Q: The target is a nuclear transport factor 2 family protein from Alphaproteobacteria, and the binder is an antibody Fv.

Target sequence: MPDAAEPDYDHLLRANLERVFNQRDGDARAAALAELYVDAPVMYEPDAIVEGRAAISAVAGALLERFGPDFVFTPDGPAVGHHGLGTLHWHAGPKDGPIAVTGADVAQITDGRIARLWVLLNPPAG

Starting design: VH: QITLKESGPTLVKPTQTLTLTCTVSGFSLTKYGVNWIRQPPGKALEWLGVIYSDGDTQYNAAFMSRLTITKDNSKNQVVLTMNNMDPVDTATYYCARRDQGAVAYVFAYWGQGTLVTVSS VL: DIQMTQSPSSLSASVGDRVTITCKASQDIINQLAWYQQKPGKAPKLLIYDASSRYTGVPDRFSGSGYGTDFTFTISSLQPEDIATYFCQQGSFNNITFGQGTKLEIK

Folding the sequences together gives this model.
């Protein structure tokens, strides 16, 4: 018997990284958030709770602007998940420079969309 | 040894198109981007733009309407094209590459520069 | 655009003097500030990055400090070969900008 379909965690979390957190065009980013996120999502960062699509979009844009023209998040392998929880490891830094930070996104998925997102940062190496 | 070298015409007439080539050695254009920066005589450096390792470009807003940067990875060449030159565009033109170890966007490697004069 | 304002615009000092040049950013750039030396007819040389880190091969007499908007570049004991123009650069935003420069001369 076929089971209820799981969301495609790899597609969803990679799309979030590329179309939201790597997207410098505010209109394109807003459109991606409307597609990938529930109506009232929450993003948890180490120092902040970010509520709503518009606030998440603003945080992503400010981050990219602050860290310079070639800063990019890159997935470290495929996302995995089950039972509505998915995770994707990543590293970030200038695309032609060193890795500045590594971490993971952990997402709670509801009806195929991101409802809650935890952005986990690894401590600096060494 | 990482090197960059600019080549192209040294004299251009107003309204003409400038084309400069940066030939690189000691690194791959598939791993590092190349920037164009100019310096009018006696004035500050002006960043013009960059072509990244993946082929994406970014341009200084002041120049973007007349500026194109392209590359050929296999030839180790990056090409600056700047339309509608004016005497105020007289400057030494440099190609430069970012430092590999700094997170900040800083230029550790520079070509020797080429002076381009725009006059009738 | 972030404006980078250097002072002074020119400076005359004697060999052995301590020389200080400042750079102000129009917006907070944290520590993402570099200093360059440029001699006539030559390309700039990177001296300091991340406000205070000396680039490889740069003599100990060159140092930098600052955070946010106010940055200082120091030559602890001026040498004759240090005659040059010095520039700051912000490296944190999409539209990279340089200071106007400080011309350093020997008395």

How does this design sit on the target?

A: The structures and outcomes here are all computed, not measured, with changes in binding reflecting how a structure prediction model rates each interface. Numbering runs sequentially along each chain, without an antibody scheme.

The heavy chain gathers around a target loop carrying Lys95 and Asp96. Heavy Asp54 and Asp56 form salt bridges with that lysine, while heavy Gly33 and Ser53 hydrogen bond to the aspartate. Heavy Arg98 pairs with target Asp70, heavy Tyr52 and Tyr105 meet target Pro69 and Asp70, and heavy Val103 rests against target Pro94 and Ala100. Light Ser92, Phe93 and Asn94 reach target Gly68, Glu65 and Pro69, respectively.

Q: What does heavy R98Y, in CDR-H3, do?

A: It is expected to reduce affinity sharply relative to the start. Heavy Arg98 makes a salt bridge with target Asp70 and lies against target Pro94, Asp96 and Gly97. With tyrosine, the model cannot place the antibody reliably, so the new contacts are unknown. The likely problem is that a rigid, neutral ring cannot replace a flexible, positive partner for the aspartate.

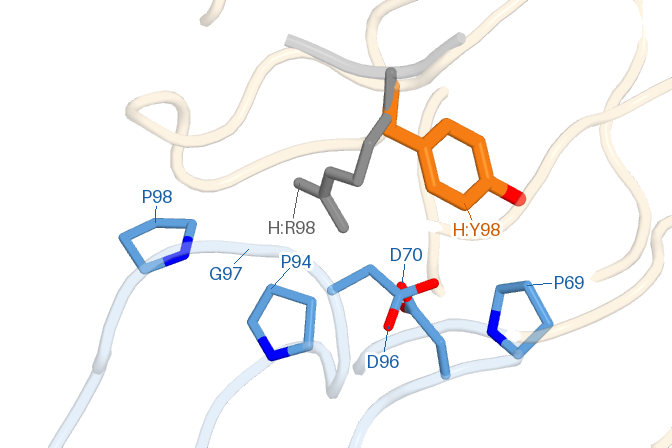
Heavy R98Y laid onto the starting pose, with the old side chain in gray, the new one in orange and target residues, including Asp70, Pro94 and Asp96, in blue. Only one of the repeated predictions is pictured each time, with dashes for its possible hydrogen bonds; the discussion ignores those that don't recur across predictions.

Q: How about light N94S, in CDR-L3?

A: This is predicted to be harmless but no help, so the start remains the running best. Light Asn94 hydrogen bonds to target Arg24 and sits against target Pro69, whereas the shorter serine only grazes the proline. That suggests the bond to the arginine contributes little.

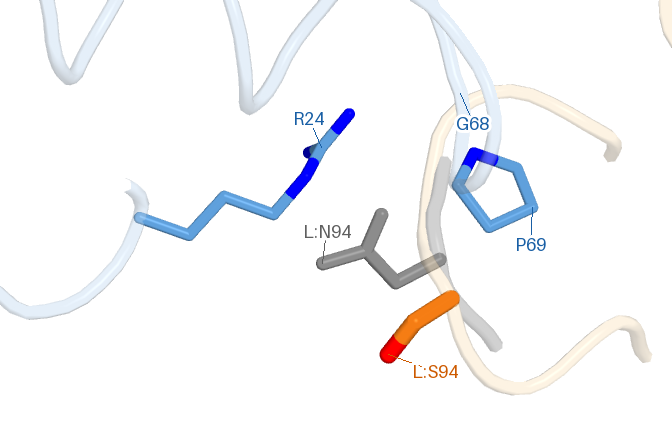
Light N94S beside target Arg24, Gly68 and Pro69.

Q: And heavy G33L, in CDR-H1?

A: The variant scores far below the start. Heavy Gly33 hydrogen bonds to target Asp96 through its backbone, and no dependable arrangement emerges for leucine. Since glycine has no side chain, it permits a very close approach, which a bulky leucine probably obstructs.

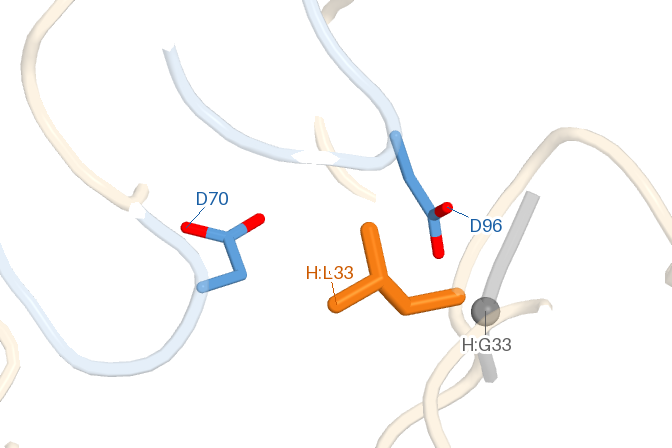
Heavy G33L laid onto the starting pose, with target Asp70 and Asp96.

Q: What happens with heavy Q100V, in CDR-H3?

A: It is a poorer predicted binder than the start. Heavy Gln100 only brushes target Gly97 and Pro98, and the valine variant's placement is uncertain, so the contacts do not explain the loss. Valine branches close to the backbone and might alter the loop's shape.

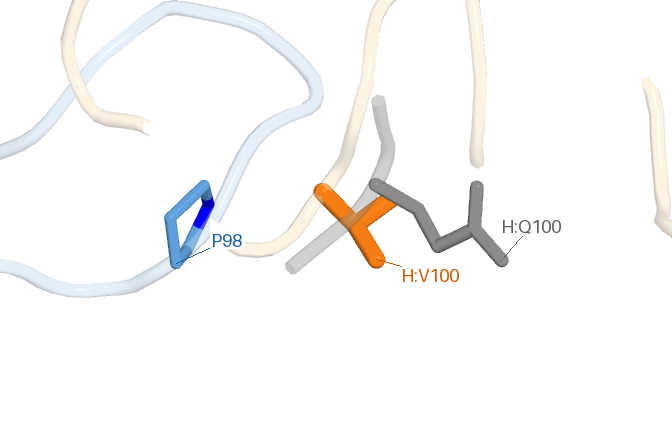
Heavy Q100V near target Pro98.

Q: In the same loop, how does heavy V103S fare?

A: The substitution is predicted to diminish binding compared with the start. Heavy Val103 nestles against target Pro94 and Ala100, a small nonpolar patch. The serine variant has no trustworthy pose, but a smaller, polar side chain would plausibly cover that patch less well.

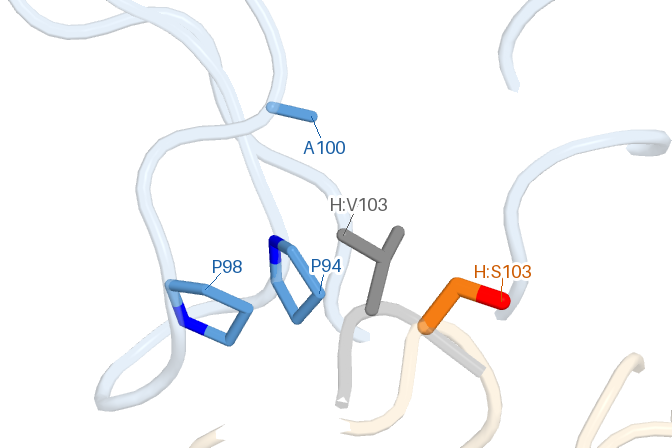
Heavy V103S with target Pro94, Pro98 and Ala100.

Q: What about heavy V103Y?

A: It also scores below the start. The model cannot settle on how this variant binds, so it is unclear what replaces valine's contact with target Pro94 and Ala100. Tyrosine may simply be too large. Taken with serine, it suggests a preference for a compact, nonpolar side chain.

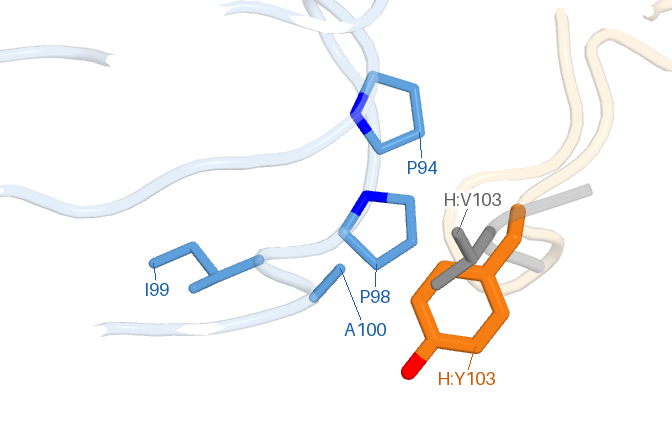
Heavy V103Y with target Pro94, Pro98, Ile99 and Ala100.

Q: What does light I30Y, in CDR-L1, do?

A: It is expected to enhance affinity over the start, and is carried forward as the running best. Light Ile30 makes only glancing contact with target Arg66, on a helix, while tyrosine lies against it. An aromatic ring offers a broad face to arginine's long side chain and flat charged tip, which may account for the gain.

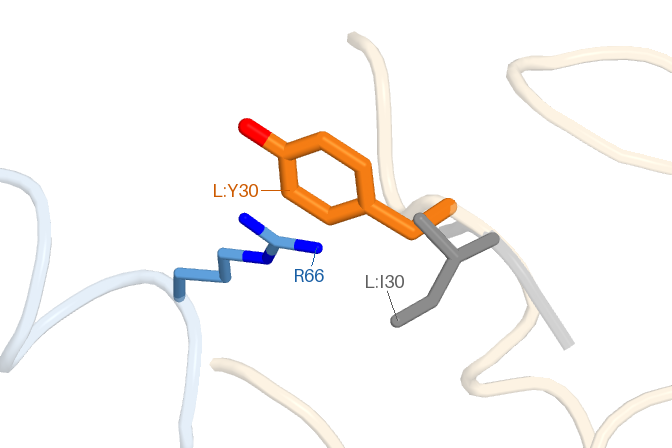
Light I30Y beside target Arg66.

Q: With light Tyr30 in place, what does heavy Q100V do?

A: Here it is predicted to be very harmful relative to the running best. Heavy Gln100 still just skims target Gly97 and Pro98, and valine again leaves the pose in doubt. A loss in both backgrounds suggests that this glutamine matters in a way its direct contacts do not show.

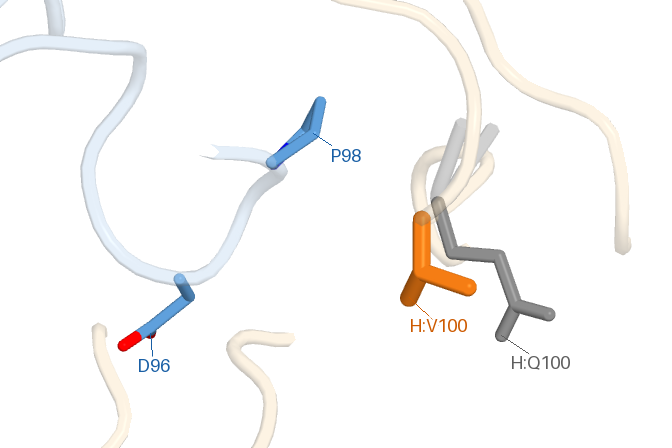
Heavy Q100V near target Asp96 and Pro98.

Q: How does light S92T, in CDR-L3, compare?

A: It scores about level with the running best and is not kept. In this background, light Ser92 has only faint contact with target Glu65, Arg66 and Gly68, and the same holds for threonine. The hydroxyl is retained, and the added methyl seems neither to crowd the target nor to add useful packing.

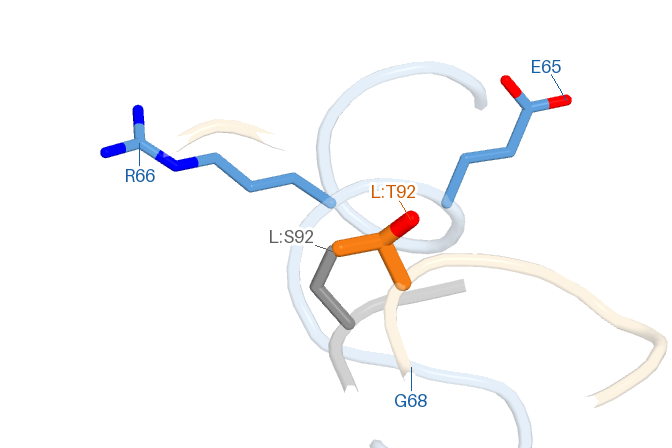
Light S92T with target Glu65, Arg66 and Gly68.

Q: And heavy D54N, in CDR-H2?

A: That variant is a far poorer predicted binder than the running best. Heavy Asp54 forms a salt bridge with target Lys95, and with asparagine the complex cannot be modelled with confidence. Asparagine has nearly the same size and shape but is neutral, so the missing charge is the likely cause, even with heavy Asp56 still present.

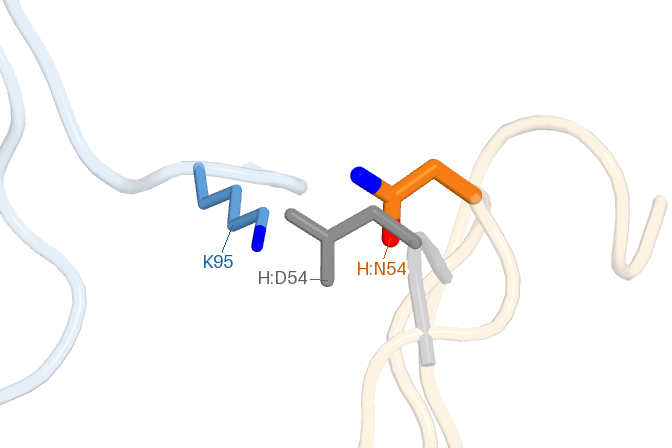
Heavy D54N beside target Lys95.

Q: What comes of light Q32N, in CDR-L1?

A: It is predicted to boost binding greatly, and joins light I30Y in the new running best. Light Gln32 hardly meets target Arg66, but asparagine hydrogen bonds to that residue's backbone. Elsewhere, light Tyr30 gains a hydrogen bond to target Glu65, and heavy Tyr52 comes to rest against target Asp96. Shortening the side chain by one methylene apparently positions the amide better and may let both chains settle more closely on the target.

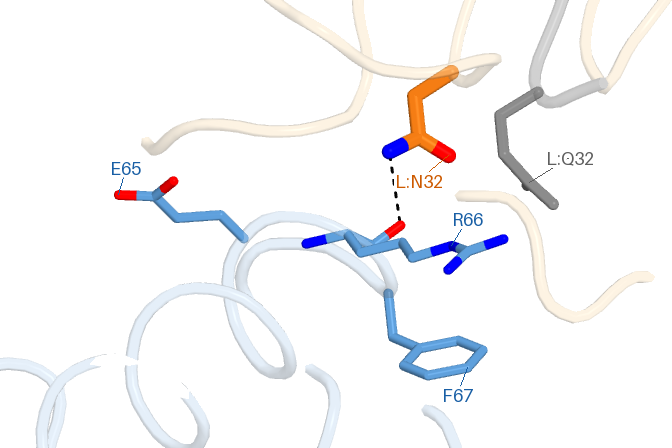
Light Q32N with target Glu65, Arg66 and Phe67.

Q: What about light G91A, in CDR-L3?

A: This substitution is expected to reduce affinity relative to the running best. Light Gly91 sits at the fringe of target Gly68 and Pro69, and alanine makes fuller contact with the proline. However, light Tyr30 loses its hydrogen bond to target Glu65, and heavy Tyr52 loses its packing against target Asp96. The methyl may act as a wedge, adding a local contact at the expense of more useful ones elsewhere.

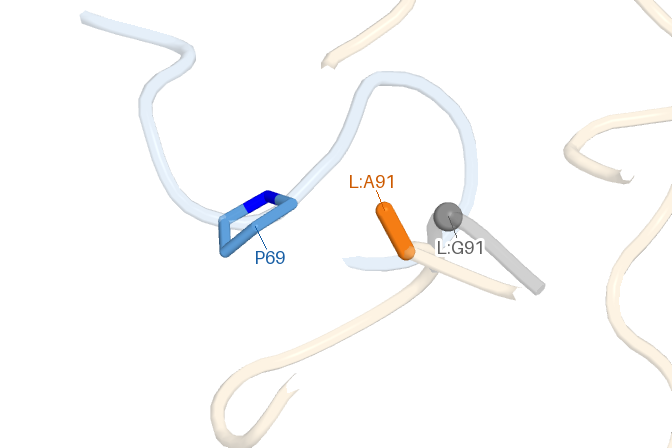
Light G91A beside target Pro69.

Q: How does heavy A102L, in CDR-H3, fare?

A: It scores above the running best and is carried forward. Like alanine, leucine only brushes target Pro94 and Pro98, so the local contacts do not explain the gain. Heavy Tyr52 picks up a hydrogen bond to target Asp70, while heavy Arg98 no longer lies against target Pro94. A small shift across the interface may be responsible.

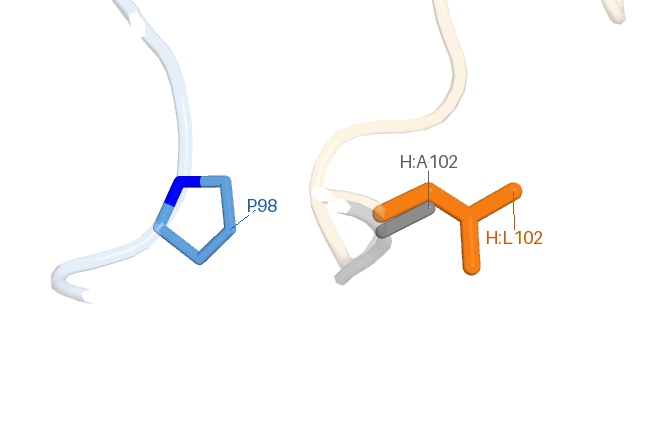
Heavy A102L near target Pro98.

Q: What does heavy D54Q, in CDR-H2, do?

A: Against the running best, it is predicted to diminish binding severely. Glutamine cannot reproduce the salt bridge from heavy Asp54 to target Lys95, and the variant yields no reliable binding geometry. Neutral amides of both lengths fare badly here, which strengthens the inference that the negative charge matters.

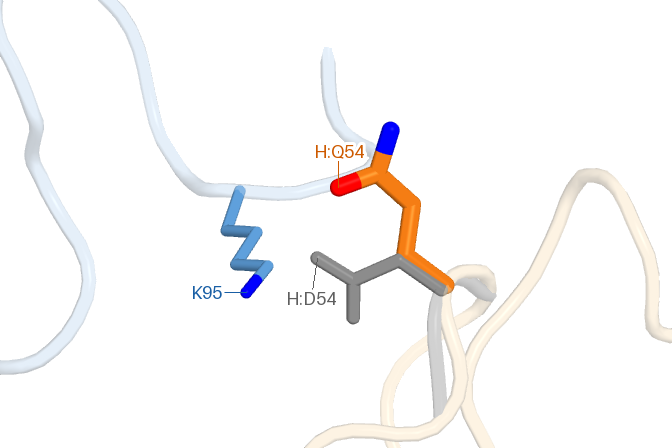
Heavy D54Q laid onto the earlier design's pose, beside target Lys95.

Q: Which design comes out best overall?

A: The one combining light I30Y + Q32N with heavy A102L. It is a far better predicted binder than the start, and its interface is modelled with confidence.

Final design: VH: QITLKESGPTLVKPTQTLTLTCTVSGFSLTKYGVNWIRQPPGKALEWLGVIYSDGDTQYNAAFMSRLTITKDNSKNQVVLTMNNMDPVDTATYYCARRDQGLVAYVFAYWGQGTLVTVSS VL: DIQMTQSPSSLSASVGDRVTITCKASQDIYNNLAWYQQKPGKAPKLLIYDASSRYTGVPDRFSGSGYGTDFTFTISSLQPEDIATYFCQQGSFNNITFGQGTKLEIK

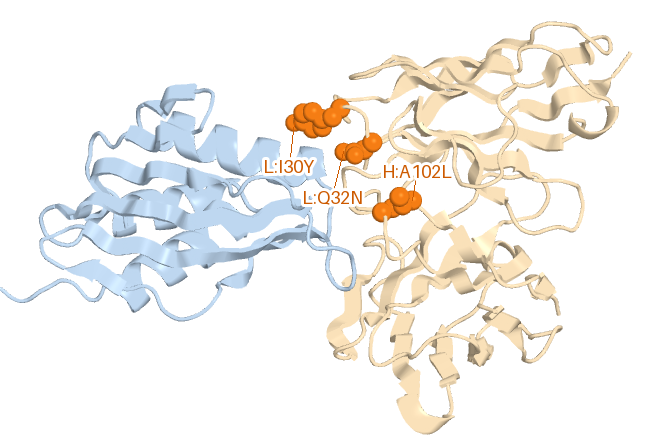
The whole final complex, with the target in pale blue, the binder in pale orange, and light Tyr30, light Asn32 and heavy Leu102 side chains as orange spheres.

Q: What does this target want from a binder?

A: The predictions favor matched charges on the heavy chain, with Arg98 facing target Asp70 and Asp54 facing target Lys95. They also favor heavy Gly33, whose backbone meets target Asp96, and the compact, nonpolar heavy Val103 against target Pro94. Heavy Tyr52, Ser53, Asp56 and Tyr105, along with light Phe93, contribute contacts in both the starting and final models, though no variant tests them.

At the target helix bearing Glu65 and Arg66, the preference is for an aromatic ring at light Tyr30 and a short amide at light Asn32, which in the final model hydrogen bonds to the backbone of both target residues. Heavy Leu102 is favored over alanine and heavy Gln100 over valine, for less evident reasons. Light position 92 tolerates threonine and light position 94 tolerates serine, with no predicted gain.

The predictions argue against neutralizing heavy Asp54 or Arg98, adding bulk at heavy Gly33 or light Gly91, and making heavy Val103 either small and polar or large and aromatic.